# Antibody Fv variants against DNA polymerase III subunit alpha

Target, bacterial DNA polymerase III subunit alpha: MNNNLLRMVYFEQEDILHLTLSAEPEAGCVEISPHITAELNEQGELIGIEIMNARAFLRDVILETVQAKLLQLSRAPTA

Starting Fv, numbered sequentially along each chain: VH: QVQLVQSGAEVKKPGASVKVSCKAFGYTFTDRFIHWVRQAPGQGLEWVGWIDPENGVTNYAQKFQGRVTMTRDTSISTAYMELSRLRSDDTAVYYCARPRGGRRDAGIWGQGTMVTVSS VL: DIQMTQSPSSVSASVGDRVTIACRASESISSHLNWYQQRPGKAPQLLIYAASNLASGVPSRFSGSGSGTDFTLTINSLQPEDFATYYCQQVLKLPYTFGGGTKLEIK

Here is the predicted structure of the unmutated complex.
Amino acid sequence: MNNNLLRMVYFEQEDILHLTLSAEPEAGCVEISPHITAELNEQGELIGIEIMNARAFLRDVILETVQAKLLQLSRAPTA
Amino acid sequence: QVQLVQSGAEVKKPGASVKVSCKAFGYTFTDRFIHWVRQAPGQGLEWVGWIDPENGVTNYAQKFQGRVTMTRDTSISTAYMELSRLRSDDTAVYYCARPRGGRRDAGIWGQGTMVTVSS
Amino acid sequence: DIQMTQSPSSVSASVGDRVTIACRASESISSHLNWYQQRPGKAPQLLIYAASNLASGVPSRFSGSGSGTDFTLTINSLQPEDFATYYCQQVLKLPYTFGGGTKLEIK
């Protein structure tokens, strides 16, 4: 998904990362997971994302990605 | 120290307008929404609306649509709520609040502004 | 609008008691529910966000649970400073409506 990112703000003391994808008014939201909320316009289109416990989320995603790449690099060169 | 400081109490006649100010300290004013919530004497909390100080985009509860205007002045880190055509049942303490982060809570509250509407 | 119903409207309790306050939404709000404490003559203060997360500085005797339509705030080992009015608020759909409040009084 190739979205334009208008603004990204990290709230350090609260450990919240907020991404603004559109300046449109929010009409509602959907919980994607316990710490991730998708913000929607009146048409149900994604206009923002709120991530709580952002350090843990980013750590886990980064570690999983790096570990998967290390495993890929340690295999025989076929791909 | 993060805080929100509101303007002083107002006494108004029915039909008048009131403009309450909310000055933000200790954080980047445009990073967080400002919510407005009111509380009539002896009653519960009522959400009035919010403003995004970055771009001025607002959302108002339907009950107030057409009578409320929320604005801000980013040069002085101040949000405003103006309520027109006042009625006696608009008598309340008006609070501004900002979320901890994101948009979905009121982690920091102003001290409140009493608006009394009486003839 | 999503209606939020709190029960009881008031409760009398003693220091050291365990108190449970309920909040029900008129439709599912997932976990998008906040709890606030308001002491007499003061502004409200955030206690719980996202149904179960303690706000910074809130004592661990406060806890929140629930999802969907039914939520509870629990205060274990009630202290003198806990005598206040408690409000829930849904933050799924605008307008972000509050419950009617629960006044917690000294028995």

All structures and binding effects were predicted computationally, and none was measured experimentally.

## 1. VH Trp50, Gly102, Arg103 and Arg104

On the starting Fv, the first template, VH p.Trp50Lys, p.Gly102Phe, p.Arg103Ser and p.Arg104Val were together predicted to be harmful. Both arginines had formed salt bridges with target Glu26 and Glu39, and VH Trp50 had rested against that same Glu26. Removing two positive charges from this acidic patch was a plausible cause, but the variant could not be placed reliably.

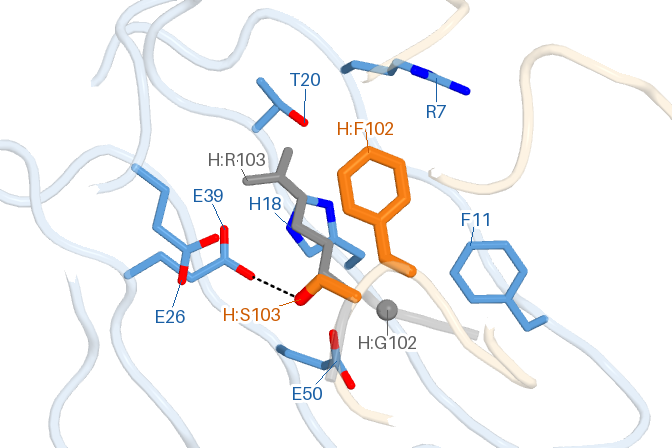
VH p.Arg103Ser and p.Gly102Phe, old side chains gray and new ones orange, with target residues including Phe11, His18, Glu26 and Glu39 in blue. Throughout, dashed lines are the polar contacts of just the one model drawn; the text goes by what most predictions agree on, which may be fewer bonds.

## 2. VH Asp31, Asp52 and Asn55; VL Ser31

Combining VH p.Asp31Tyr, p.Asp52Ser and p.Asn55Glu with VL p.Ser31Ala was expected to hurt. In the template, VH Asp31 lay against target Val9, and VH Asp52 paired with target Arg7. Serine could not preserve that charge pair, although without a dependable structure the cause stayed uncertain.

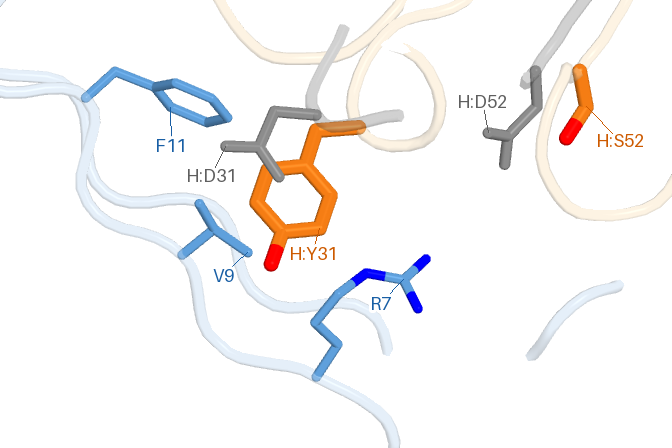
VH p.Asp31Tyr and p.Asp52Ser with target Arg7, Val9 and Phe11.

## 3. VH Asp52, Arg100 and Arg103; VL Leu94

VH p.Asp52Tyr, p.Arg100Leu and p.Arg103Lys with VL p.Leu94Ile were predicted to be harmless but brought no gain, so the template stayed. VH Tyr52 hydrogen-bonded to target Arg7 in place of the salt bridge, VH Leu100 still met target Glu14, and VH Lys103 retained the bridges to target Glu26 and Glu39. Keeping the same partners probably explained the tolerance.

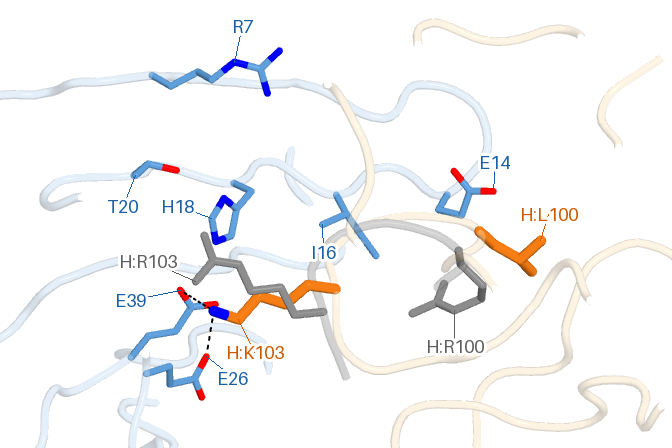
VH p.Arg103Lys and p.Arg100Leu with target Glu14, His18, Glu26 and Glu39.

## 4. VH Asp31, Asp52, Gly101 and Arg103

The substitutions VH p.Asp31Lys, p.Asp52Arg, p.Gly101Lys and p.Arg103Gln were expected to hurt. No trustworthy arrangement emerged. VH Arg52 may have repelled target Arg7, which the aspartate had attracted, while neutral VH Gln103 could not form salt bridges with the acidic patch.

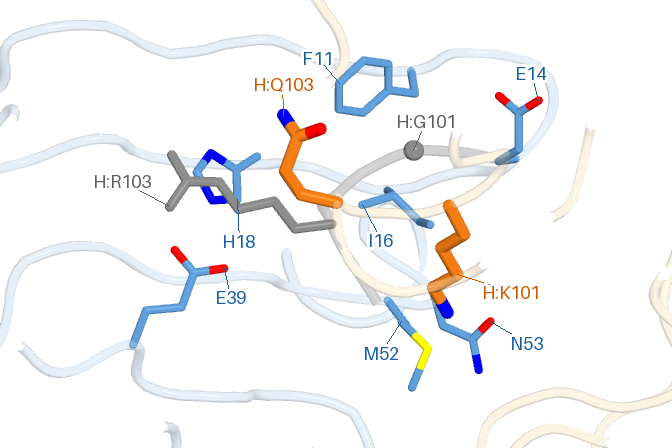
VH p.Arg103Gln and p.Gly101Lys, overlaid on the template's pose, with target Phe11, Glu14, His18 and Glu39.

## 5. VH Asn59, Gly101 and Arg104; VL Tyr96

A variant carrying VH p.Asn59Asp, p.Gly101Phe and p.Arg104Glu plus VL p.Tyr96Val was predicted to be harmful. VH Arg104 had paired with target Glu26 and Glu39, and VH Asn59 had grazed the former. Acids at both positions could have repelled the target, though the new geometry was too uncertain to confirm this.

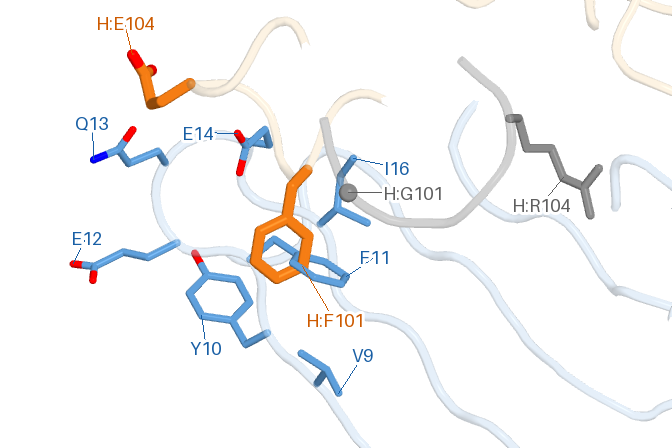
VH p.Arg104Glu and p.Gly101Phe, overlaid on the template's pose, with target Val9, Phe11, Glu14 and Ile16.

## 6. VH Arg104; VL Lys93

Pairing VH p.Arg104Tyr with VL p.Lys93Tyr was expected to hurt. VH Arg104 had supplied two salt bridges and contact with target Cys29, whereas VL Lys93 only brushed target Ala27. The lost arginine was therefore the likelier cause, but the complex was not modelled with confidence.

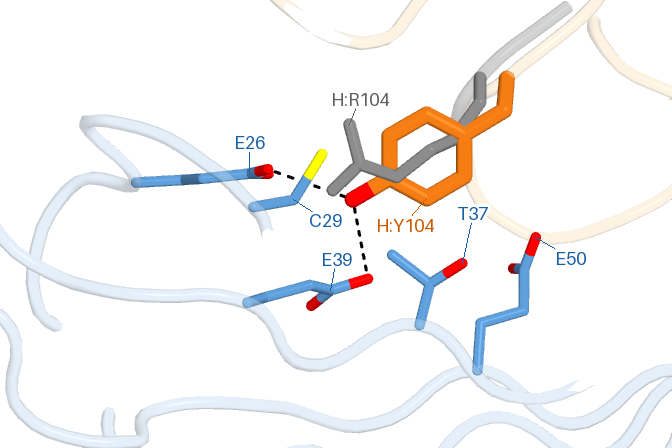
VH p.Arg104Tyr with target Glu26, Cys29, Thr37, Glu39 and Glu50.

## 7. VH Arg103; VL His32

With VH p.Arg103Lys and VL p.His32Phe, the modelled interface improved greatly, and this variant became the template. VL His32 had packed against target Cys29 alone; phenylalanine covered target Cys29, Val30, Glu31 and Thr37, suggesting that a nonpolar ring suited this strand surface.

VH Lys103 kept both salt bridges and avoided the arginine's close approach to positively charged target Arg7, but gave up hydrogen bonds to target His18 and Glu50. The lysine had also appeared in neutral variant 3, which pointed toward the phenylalanine, although neither substitution was tested alone.

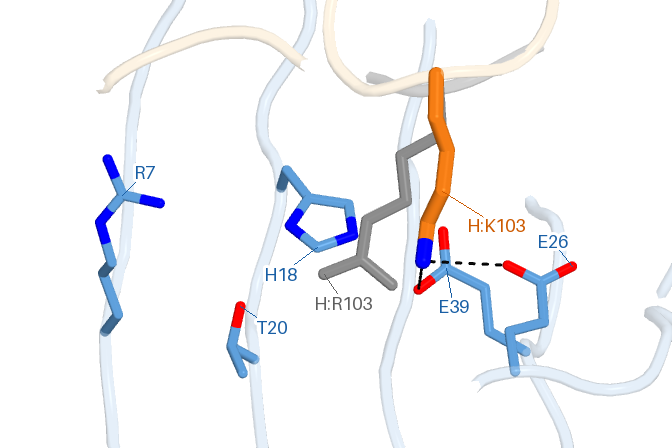
VH p.Arg103Lys with target Arg7, His18, Glu26 and Glu39.

## 8. VH Asp31, Glu54 and Lys103; VL Leu92

VH p.Asp31Glu, p.Glu54Trp and p.Lys103Thr with VL p.Leu92Ile left the modelled interface about level, and the template was retained. VH positions 31 and 54 lost their salt bridges to target Arg7 but kept their packing. VH Thr103 offered a hydrogen bond to target Glu26 in place of two bridges. New links may have compensated: VH Arg104 paired with target Glu50, and VL Leu94 formed a backbone hydrogen bond with target Ala27.

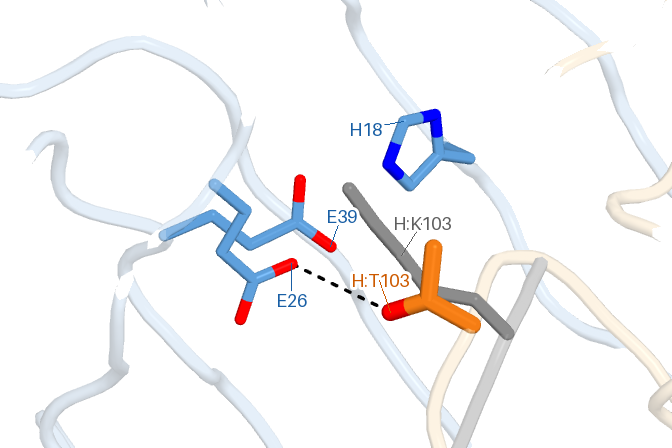
VH p.Lys103Thr with target His18, Glu26 and Glu39.

## 9. VH Arg98, Gly102 and Arg104; VL Phe32

Together, VH p.Arg98Glu, p.Gly102Asn and p.Arg104Tyr and VL p.Phe32Val were predicted to be very harmful. They reversed the charge that had paired VH Arg98 with target Glu14, removed an arginine from the acidic patch and replaced the broad VL ring with a short side chain. Any of these could have mattered, and no reliable structure distinguished them.

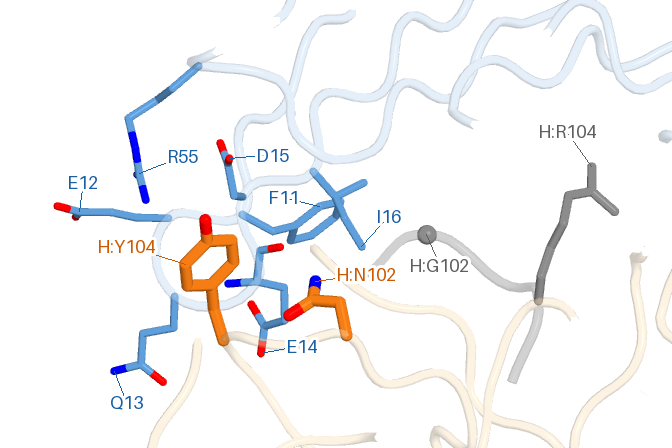
VH p.Arg104Tyr and p.Gly102Asn, overlaid on the template's pose, with target Phe11, Glu14, Asp15 and Ile16.

## 10. VH Lys103; VL Phe32, Val91 and Lys93

After VH p.Lys103Asn and VL p.Phe32Leu, p.Val91Leu and p.Lys93Val, the modelled interface deteriorated sharply. VH Asn103 made neither of the lysine's salt bridges, and VL Leu32 retained only target Cys29 from the ring's footprint. VL positions 91 and 93 remained marginal contacts. Since variant 8 had tolerated a neutral VH residue 103, the reduced packing probably contributed.

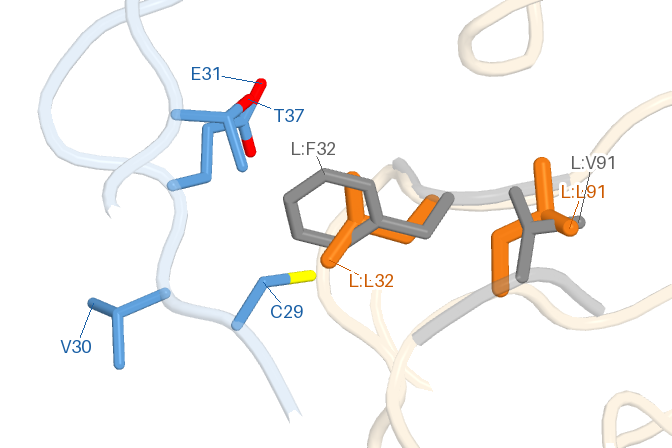
VL p.Phe32Leu and p.Val91Leu with target Cys29, Val30, Glu31 and Thr37.

## 11. VH Glu54; VL Tyr49

VH p.Glu54Asp with VL p.Tyr49Ile was expected to hurt badly. Aspartate kept the charge but was apparently too short to hold target Arg7, and isoleucine merely skimmed target Met52, where tyrosine had packed. The backbone hydrogen bond between VL Leu92 and target Cys29 also disappeared. Reach may have mattered at either substituted site.

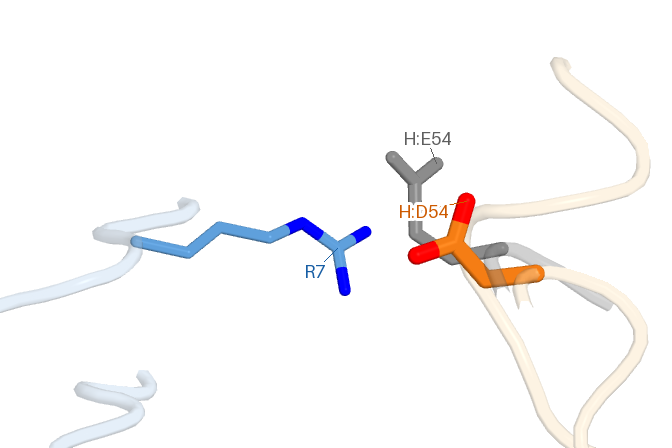
VH p.Glu54Asp with target Arg7.

## 12. VH Arg32

On its own, VH p.Arg32Tyr was predicted to be helpful, and it joined the template. Tyrosine stayed against target Phe11, although VH positions 32 and 98 both lost salt bridges to target Glu14. Elsewhere, hydrogen bonds involving backbone linked VH Asn59 to target Glu26 and VH Lys103 to target Glu50, and VH Arg104 settled against target Glu39. Aromatic packing and these adjustments presumably outweighed the lost charge pairs.

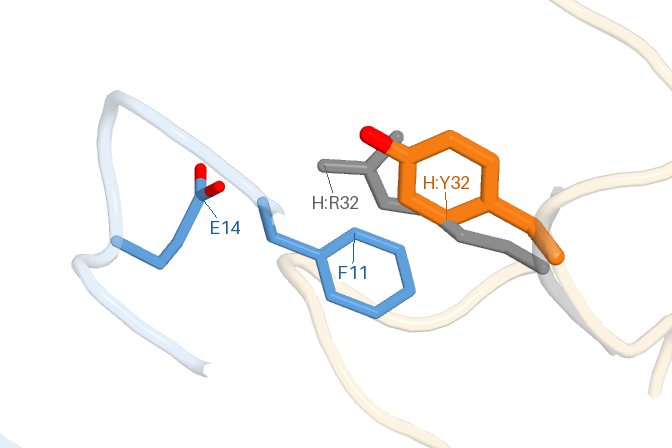
VH p.Arg32Tyr with target Phe11 and Glu14.

## 13. VH Trp50, Asn55 and Arg100; VL Phe32

With VH p.Trp50His, p.Asn55Met and p.Arg100Tyr and VL p.Phe32Tyr, the modelled interface deteriorated markedly. VL Tyr32 exchanged broad packing for a hydrogen bond to target Thr37, perhaps because its hydroxyl displaced the ring. VH Met55 gained contact with target Leu6 and Ala23, and VH Tyr100 still met target Glu14. However, VH His50 had no stable partner, and VH Glu54 lost its bridge to target Arg7.

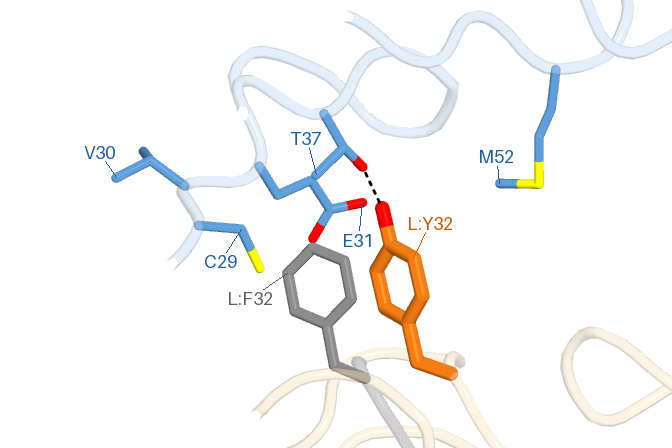
VL p.Phe32Tyr with target Cys29, Val30, Glu31, Thr37 and Met52.

## 14. VH Asp31 and Tyr32; VL Phe32 and Leu94

VH p.Asp31Phe and p.Tyr32Ile alongside VL p.Phe32Asn and p.Leu94His were predicted to be severely harmful. They removed an acidic partner of target Arg7, the rings lying on target Phe11 and around target Cys29, and a leucine touching target Glu26. These losses may have accumulated, but the variant's placement was unresolved.

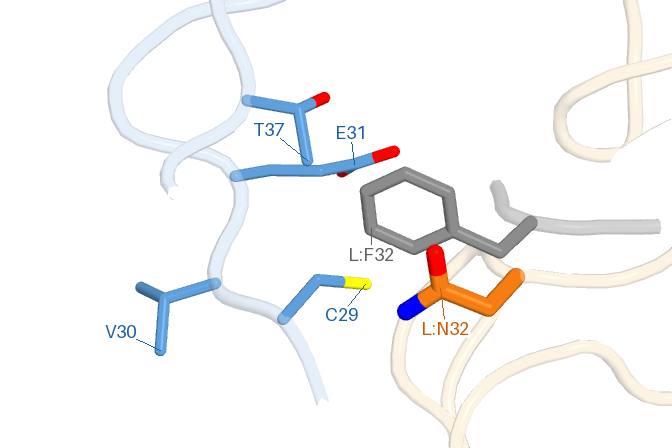
VL p.Phe32Asn with target Cys29, Val30, Glu31 and Thr37.

## 15. VH Tyr32, Asn59, Gly102 and Lys103

The combination of VH p.Tyr32Arg, p.Asn59Ile, p.Gly102Ala and p.Lys103Arg was expected to help and was kept. VH Ile59 traded a hydrogen bond to the target Glu26 backbone for nonpolar contact with target Pro25. VH Ala102 nestled against target Phe11 and His18, where glycine had offered little. Salt bridges from VH Arg32 and Arg98 to target Glu14 returned, and VH Arg103 maintained the lysine's bridges, though VH Arg104 lost one to target Glu50. The added packing was a plausible source of the gain, but no substitution was isolated.

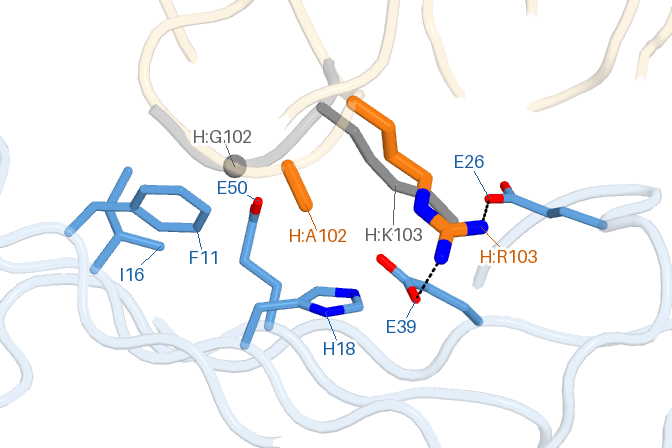
VH p.Lys103Arg and p.Gly102Ala with target Phe11, His18, Glu26 and Glu39.

## The resulting design and the target's preferences

Variant 15 was the best overall, with a confidently modelled interface predicted to be far better than the starting one. Its net substitutions were VH p.Asn59Ile, VH p.Gly102Ala and VL p.His32Phe.

Final Fv: VH: QVQLVQSGAEVKKPGASVKVSCKAFGYTFTDRFIHWVRQAPGQGLEWVGWIDPENGVTIYAQKFQGRVTMTRDTSISTAYMELSRLRSDDTAVYYCARPRGARRDAGIWGQGTMVTVSS VL: DIQMTQSPSSVSASVGDRVTIACRASESISSFLNWYQQRPGKAPQLLIYAASNLASGVPSRFSGSGSGTDFTLTINSLQPEDFATYYCQQVLKLPYTFGGGTKLEIK

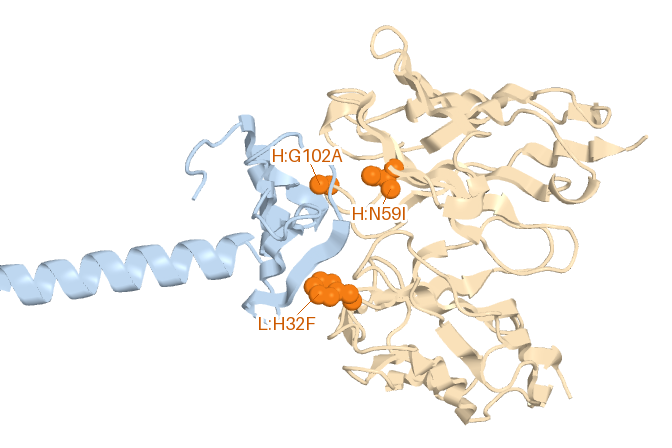
The final complex, target pale blue and Fv pale orange, with side chains differing from the start as orange spheres.

The predictions favored positive charge facing target Glu26 and Glu39: arginine at VH 104, and arginine or lysine at VH 103, where threonine was also tolerated in one combination. They favored phenylalanine at VL 32 across target Cys29 to Glu31 and Thr37, beside backbone hydrogen bonds from VL Leu92 and Leu94.

Target Phe11 accepted tyrosine or arginine at VH 32, with tyrosine ahead in the only direct comparison. The best model also placed a small nonpolar residue at VH 102, a branched hydrophobe at VH 59 on target Pro25, a long side chain at VH 54 reaching target Arg7, and VL Tyr49 on target Met52.

The predictions argued against replacing VH Arg104 or VL Phe32, shortening VH Glu54 and VL Tyr49, adding positive charge near target Arg7, or putting larger residues than alanine at VH 101 or 102. Each of these cautions rested on variants with several substitutions.